# A helical minibinder against a VanZ like family protein

The surface covered by the binder was a long, largely hydrophobic stretch of helices on a VanZ like family protein from Alkalibacterium, with polar and charged residues toward either end. The binder, 70 residues long, met it mainly through helices 1 and 3.

Target sequence: MRKKASTADNIYLLSAFAVMAILYYSSSMSYQEQTVQPLLNQWLENEPFRGLLERVAFMYAGSEVSIEASGYVGFIEFFLRKGAHFISYFFLGLFWYLGLRNRVDNPYLTVLLAVMLSIGYASFDELRQSFHPNRTALMEDVILDTAGAVTGIISGLLSTKPRRRRSRVKV

Starting binder sequence: MQKKLKKFLKDWMKFLLKILEYLIKDKNNDELKEIKKALKKQYEQFAKSGDPEAFFQFLLVFFFYLSRLD

Computed backbone of the complex, before any changes:
């Protein structure tokens, strides 16, 4: 018995392409040195929670992430940028899974494809960024993006739980 | 790091090609054979030049085939 793809499944695939387009455009703007720090300086002038946040310091990709290293606004911007990437790849992985689950009869292959498609795009985007003269490719960024995608795929699995049936399709 | 990512992406595209071949081997459709040929063409373009257009066209062809598995 074959699963039939629906209009909703096609919409999920198109949404995944839309997420990739947004990520591509956003990455291109990063080459243009766009930043939100001037806006953050205006909105966070009183530096809320600074006393707690000053205690946070860690290394990411060989660079210190701390208020002391980057300033308050630079510290906040780091988390906003990484958070936006994590959330974007969450939806990318989710949309890959939701768009594929009714086309691919093997549920394990569906998950594998969704993960691989997400890793592939993260790697492609990182490769593109590495051609900028002031940038280097960061494996940590691909790992973070993949973690976002895996979280999205798991969320899709839990919200669409099959009734524990698997297609027994031999190859 | 560029070399690692490019090598990974070439292997990644080969992986997707093999999955596609696996999924179509039970279906002898001339249209599906042409889609598979187009996918191999985009792989070769990406492997040669790293062209972003070839990357996206590879994905578009891959998903066009998947939409026709019904």
């Amino acid at each position: 018995m074959r699963k039939k793809a629906s209009t909703a499944d096609n919409i999920y695939l198109l949404s995944a392409f839309a997420v990739m387009a947004i990520l591509y455009y956003s990455s291109s703007m990063s080459y243009q040195e766009q930043t939100v720090q001037p806006l953050l300086n205006q909105w966070l002038e009183n530096e809320p929670f600074r006393g707690l946040l000053e205690r946070v310091a860690f290394m990411y990709a060989g660079s210190e992430v701390s208020i002391e290293a980057s300033g308050y606004v630079g510290f906040i911007e780091f988390f906003l940028r990484k958070g936006a990437h994590f959330i974007s790849y969450f939806f990318l992985g989710l949309f890959w899974y939701l768009g594929l689950r009714n086309r691919v009869d093997n549920p394990y292959l569906t998950v594998l494809l969704a993960v691989m498609l997400s890793i592939g795009y993260a790697s492609f985007d990182e490769l593109r960024q590495s051609f900028h003269p002031n940038r280097t490719a960061l494996m940590e960024d691909v790992i973070l993006d993949t973690a976002g995608a895996v979280t999205g795929i798991i969320s899709g699995l839990l919200s669409t739980k099959p009734r524990r049936r698997r297609s027994r399709v031999k190859v | 790091m560029q070399k690692k990512l490019k090598k990974f992406l070439k292997d990644w595209m080969k992986f997707l090609l093999k999955i596609l071949e696996y999924l179509i081997k039970d279906k002898n459709n001339d249209e599906l054979k042409e889609i598979k040929k187009a996918l191999k063409k985009q792989y070769e373009q990406f492997a040669k030049s790293g062209d972003p257009e070839a990357f996206f066209q590879f994905l578009l062809v891959f998903f066009f085939y998947l939409s026709r598995l019904d």

All structures and effects on binding described here were computed, and none has been tested by experiment. Each design carried one or more swaps and was compared with the parent, the best design up to that point.

## The end of helix 3 and the tail

The first swap, L66F, enlarged a binder leucine whose backbone hydrogen-bonded to target R103. In this variant, the predicted interaction with the target was weakened. The ring kept that bond and reached target L100, R103 and L113, while binder L59 lost target M20. The extra bulk may have disturbed how helix 3 was seated.

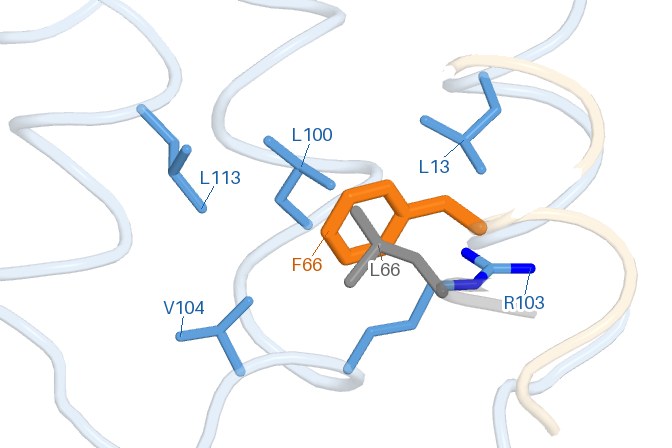
L66F near target L100, R103 and L113, with the old side chain in gray, the new one in orange and target residues in blue. Here and below, any dashes link polar atoms that lie close in one sampled model; the discussion ignores those that don't recur across predictions.

D70N removed the side-chain charge of the binder's last residue, which had a backbone hydrogen bond to target R2. The computed verdict was that the swap was inconsequential. The asparagine lost the bond and only grazed target A5, suggesting that this attachment contributed little.

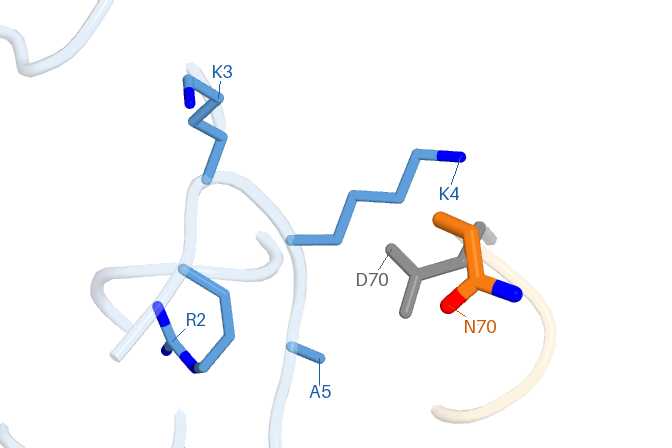
D70N with target R2, K3, K4 and A5.

D70W replaced the same aspartate, bonded to target R2, with a large aromatic residue. Binding was predicted to be poorer. The tryptophan lay against target R103, and both the R2 bond and the contact of binder L59 with target M20 disappeared. Since asparagine had shed that bond harmlessly, bulk was the likelier problem.

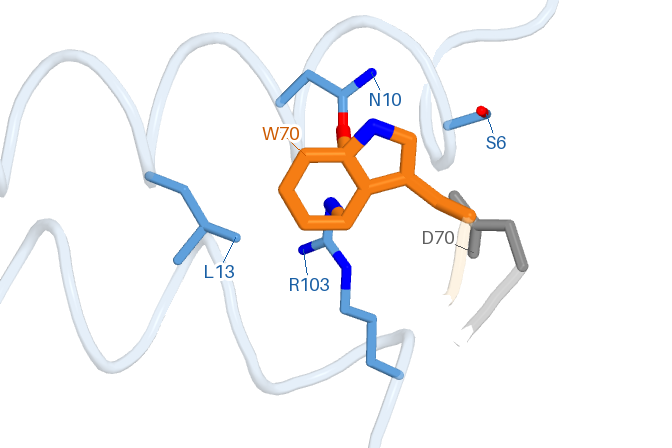
D70W with target S6, N10, L13 and R103, the old binder superposed on the new pose.

## The central hydrophobic face and its margins

L16Y altered a helix 1 leucine that only brushed target L113 and L117. The modelled design fell far short of the parent in binding. The tyrosine pressed against target L113, M116 and L117 and hydrogen-bonded to the backbones of both leucines. These added contacts did not explain the result, although a large ring might have crowded the closely fitted helices.

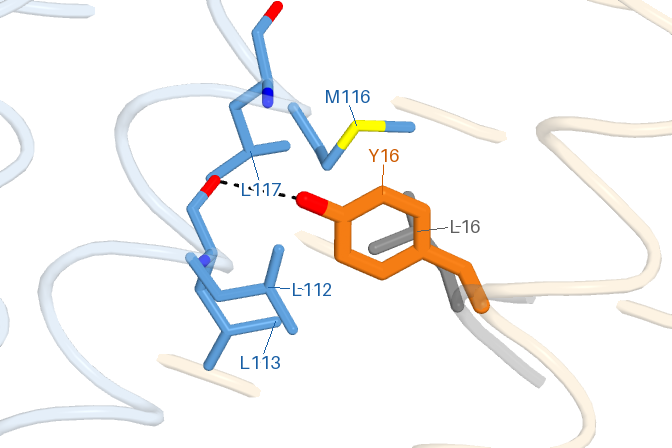
L16Y with target L112, L113, M116 and L117.

Q2L/F15N/F63K changed three interface residues. Binder Q2 had hydrogen-bonded to target S130 and touched L127 and F131, F15 had covered target L112 and M116, and F63 had sat among target L13, F17, W96 and L117. The predicted interaction was greatly weakened. L2 retained only L127, N15 scarcely reached M116, and K63 kept only F17. Lost hydrogen bonds, lost nonpolar surface and a charge in a greasy pocket could each have contributed.

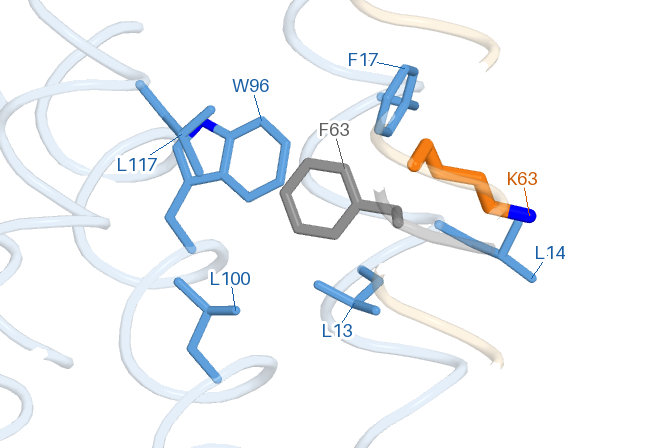
F63K with target L13, F17, W96 and L117.

F63Y added a hydroxyl to the binder ring lying among target L13, F17, W96 and L117. The computed effect on binding was beneficial, and this design became the parent. The tyrosine gave up L117 but kept the other three and hydrogen-bonded to the backbone of L13. The pocket apparently accepted a polar group that found a partner while the ring preserved most of the nonpolar contact.

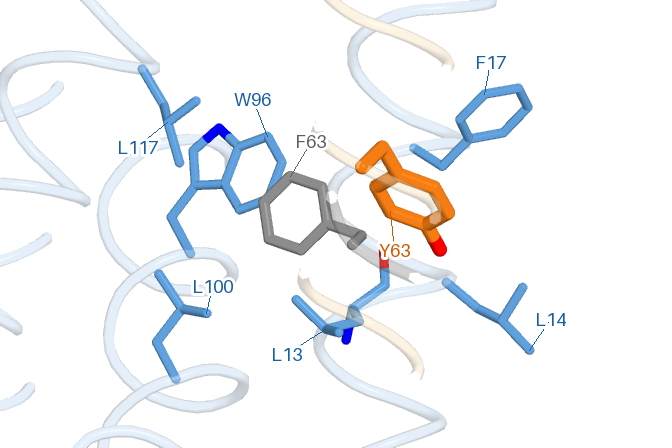
F63Y with target L13, L14, F17 and W96.

In K6Q/L23E/L60P, the three replaced binder residues had touched target L127, L109 and F17, respectively. Binding was expected to be much poorer. Q6 and E23 kept their partners, but P60 nearly lost F17, and a new hydrogen bond from binder E53 to target Y24 did not compensate. Proline within helix 3 and a carboxylate beside a leucine were both plausible causes, though neither was tested alone.

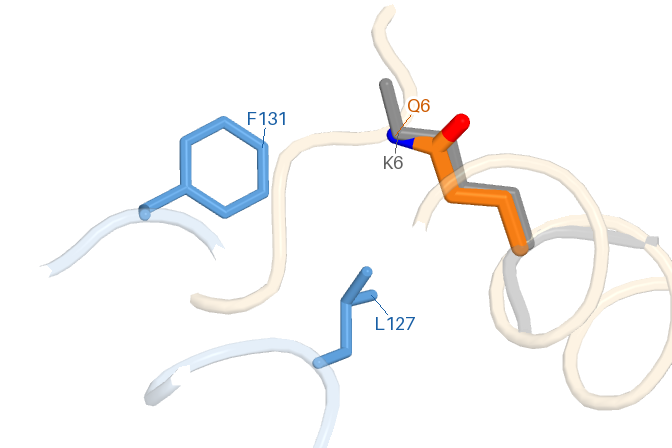
K6Q with target L127 and F131.

F46L/F56Y/Y63F altered binder F46, which touched target L127; F56, which touched target Y24 and F124; and Y63, with its bond to target L13. The design was predicted to underperform the parent by a wide margin. L46 no longer held the target, Y56 kept both neighbors, and F63 added target L14 but could not form the hydrogen bond. Undoing the earlier gain at 63 probably accounted for some of the decline, but the shares could not be separated.

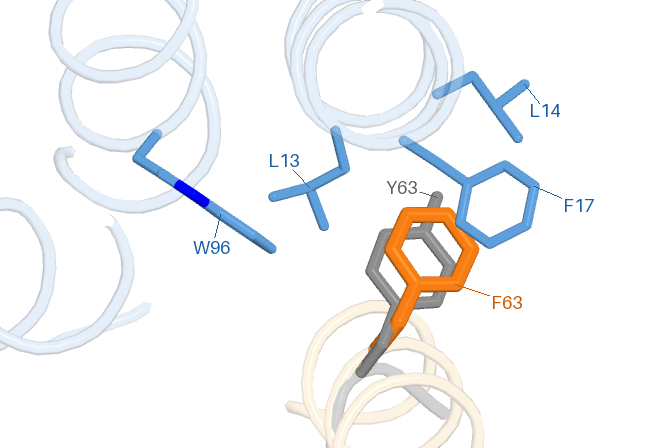
Y63F with target L13, L14, F17 and W96.

## Along helix 3, the middle of helix 1 and the termini

P52F replaced a helix 3 proline resting against target F124, L127, R128 and F131. The modelled interaction was preserved, and the parent was retained. Phenylalanine met the same four residues, while binder F46 lost target L127 and F55 lost target G120. The site seemed to have room for a ring without rewarding it.

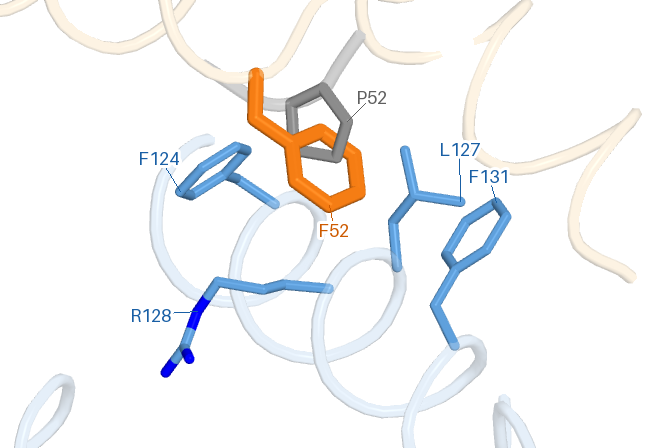
P52F with target F124, L127, R128 and F131.

Y65N changed a helix 3 tyrosine that made no lasting contact with the target. The computed effect was strongly detrimental. Asparagine made no such contact either, although binder L23 moved from target L109 to V104. The contacts offered little explanation. The tyrosine may have supported the binder's own fold, a role for which a small residue of low helix propensity would be ill suited.

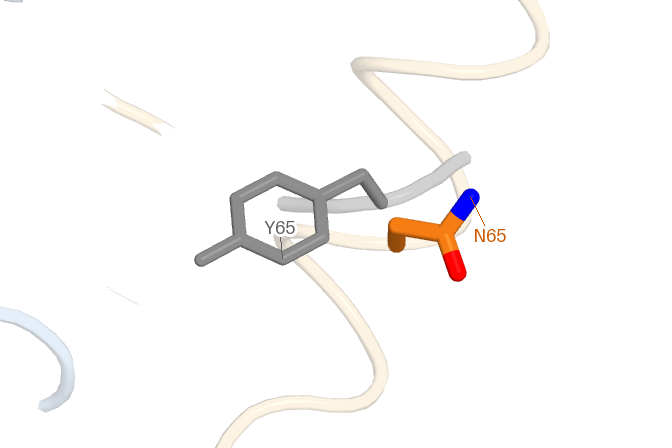
Y65N, with no target residue near enough to be drawn.

D70N was then tried on the parent carrying Y63, in which the aspartate only skimmed target R2 and R103. Binding was predicted to be comparable, and the swap was not kept. The asparagine made faint contacts with target K3, A5, N102 and R103. Despite the basic residues nearby, the acidic side chain again appeared dispensable.

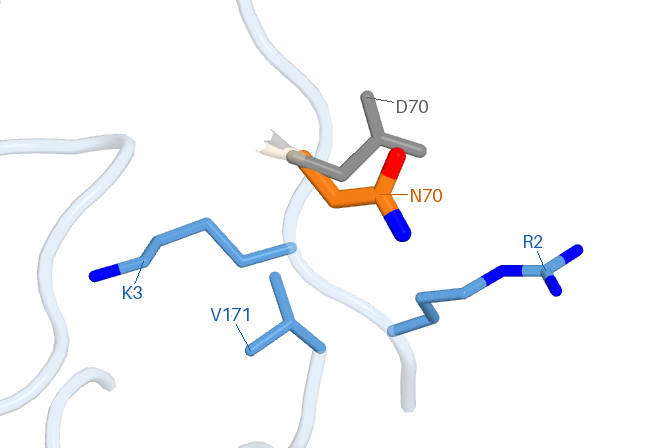
D70N with target R2, K3 and V171.

W12Y exchanged a binder tryptophan that covered target M116, L117 and G120 and hydrogen-bonded to the M116 backbone. The design underperformed the parent in predicted binding. Tyrosine kept the bond and the contacts with M116 and G120, but lost L117. Glycine leaves a hollow on a helix surface, and the broader indole probably filled this area better.

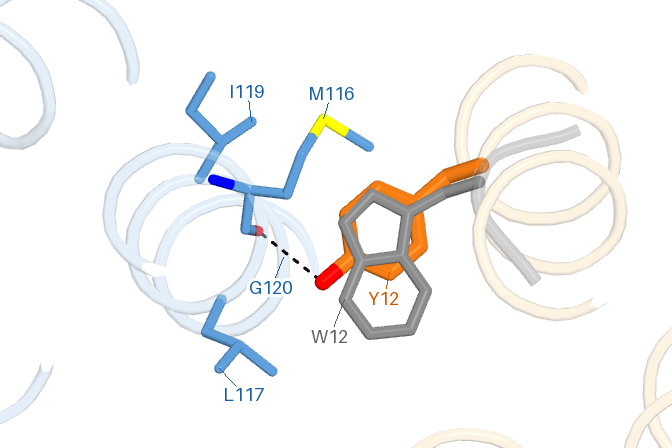
W12Y with target M116, L117, I119 and G120.

M1S/Y63I/D70N changed binder M1, which lay against target A137 and M139; Y63, bonded to target L13 and touching F17 and W96; and the loosely attached D70. The predicted interaction was strengthened, and all three swaps passed into the new parent. S1 formed a backbone-to-backbone hydrogen bond with A137, binder L5 picked up M139, and I63 fitted against target M20 and W96, while N70 remained peripheral. As D70N alone had been neutral, the gain more likely arose from the rearranged N terminus, the branched aliphatic residue at 63, or both.

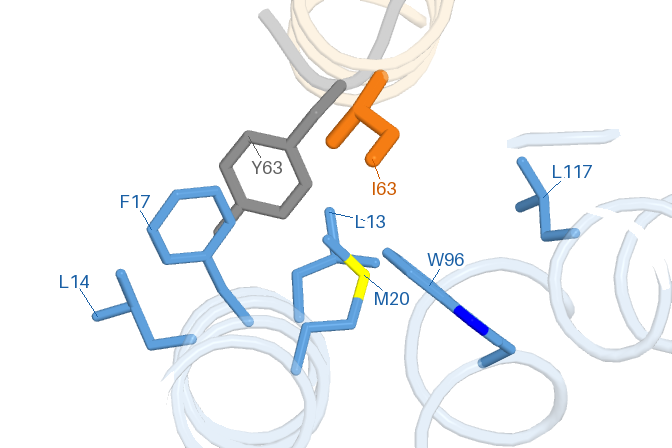
Y63I with target L13, F17, M20 and W96.

## The nonpolar contacts spanning the binder's helices

F56M replaced a binder ring lying against target F124. The computed verdict was neutral, so the parent stood. Methionine kept F124 and also reached target Y24, suggesting that a flexible nonpolar chain could do the work of an aromatic ring here.

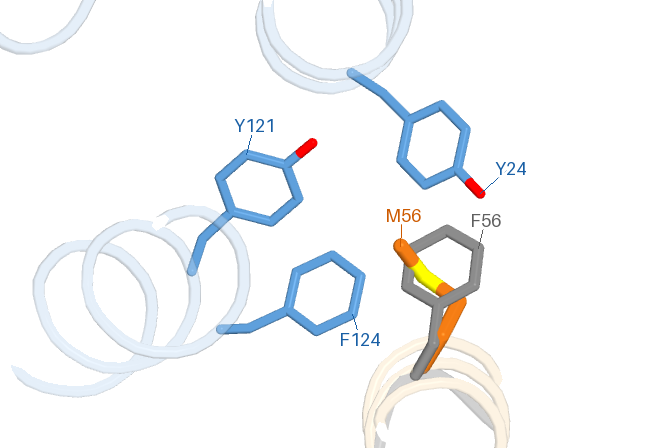
F56M with target Y24, Y121 and F124.

F15L/F46M/F62M removed three binder phenylalanines. F15 had touched target L112 and M116, F46 target L127, and F62 target L113. Binding was expected to be far poorer. L15 kept only M116, M46 fell out of regular contact, and M62 merely grazed target L117. All three replacements were hydrophobic, so ring size and shape probably mattered in at least one place, whether at the interface or within the binder.

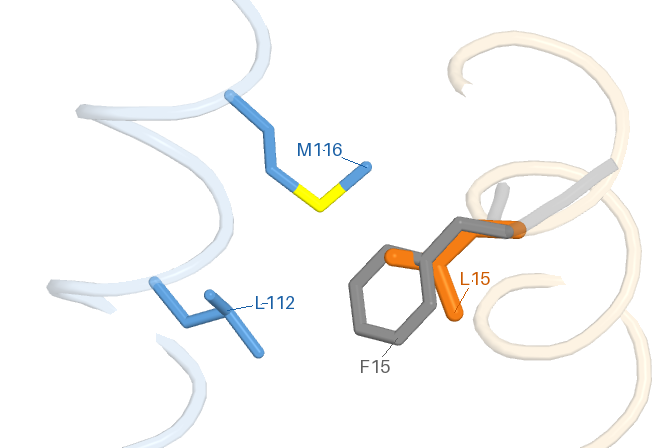
F15L with target L112 and M116.

L5E/L9R/L23A replaced three helix 1 leucines. Binder L5 had touched target S123, E126, L127, A137 and M139, L9 had touched S123 and L127, and L23 had touched L109. The modelled design bound far less well than the parent. The pose shifted, leaving E5 against target F124, L127 and F131 and R9 against F124. A23 still met L109, but binder Q2 lost its bond to target S130. Two charges on a largely nonpolar face may have displaced the helix, although a contribution from L23A could not be excluded.

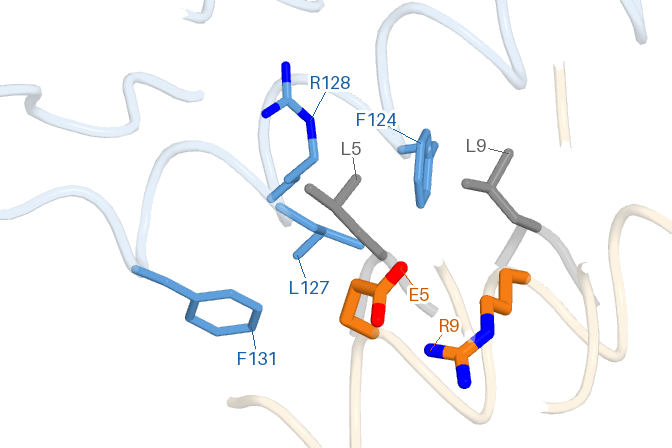
L5E and L9R with target F124, L127, R128 and F131, the old binder superposed on the new pose.

I19N/I63V/L66A altered binder I19, which touched target L109 and L113; I63, which touched target M20 and W96; and L66, which touched target L100. The predicted interaction was weakened, and the swaps were dropped. N19 lost its hold on the target, V63 kept only W96, and A66 exchanged the L100 contact for a backbone hydrogen bond to target R103. Each swap removed nonpolar surface, which plausibly explained their combined cost.

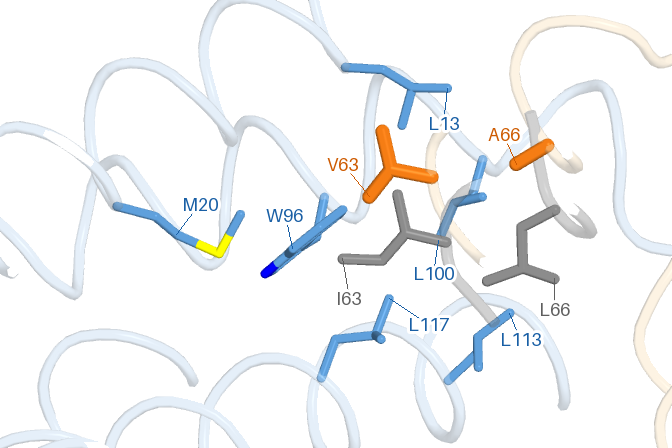
L66A and I63V with target L13, M20, W96, L100 and L113.

## The interface as a whole

The best design differed from the start by M1S/F63I/D70N, having passed through tyrosine at 63. It was predicted to bind far better than the starting binder, and its interface was modelled with confidence.

Final binder sequence: SQKKLKKFLKDWMKFLLKILEYLIKDKNNDELKEIKKALKKQYEQFAKSGDPEAFFQFLLVFIFYLSRLN

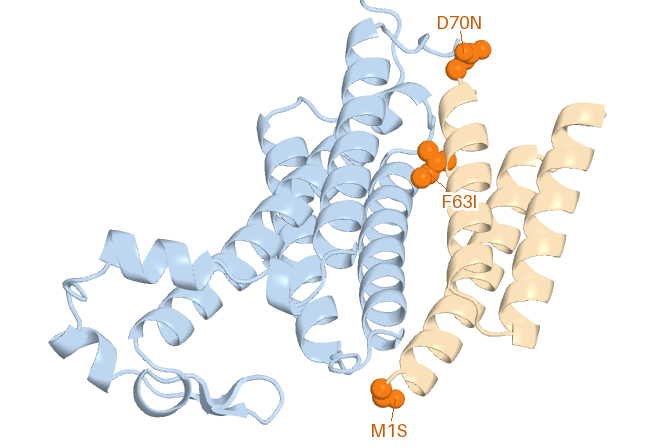
The final complex, with the target in pale blue, the binder in pale orange and the side chains that differ from the start as orange spheres.

The predictions favored a continuous, closely fitted nonpolar face. On binder helix 1, this meant leucines at 5 and 9 against target S123 and L127, tryptophan at 12 over target M116 and G120, and leucine rather than tyrosine at 16. F15, I19 and L23 extended the face toward target L112, L113 and L109, while F46 and F62 added rings against target L127 and L113. Apart from 12 and 16, support for these positions came from combined swaps.

On helix 3, position 63 was favored as a tyrosine bonded to the target L13 backbone or, in the best combination, an isoleucine against target M20 and W96. Leucine suited 66 better than phenylalanine, and Y65 was worth keeping despite lying off the interface. Positions 52 and 56 tolerated the nonpolar alternatives tried. Polar anchors lay at the ends, with binder S1 and Q2 bonded to target A137 and S130, and binder S67 to target R103, while position 70 accepted aspartate or asparagine.

The predictions argued against extra bulk at 16, 66 and 70, and against designs that put charges on the nonpolar face, placed proline within helix 3 or trimmed several hydrophobic side chains together. They favored side chains that fitted this surface over those that simply touched more of it.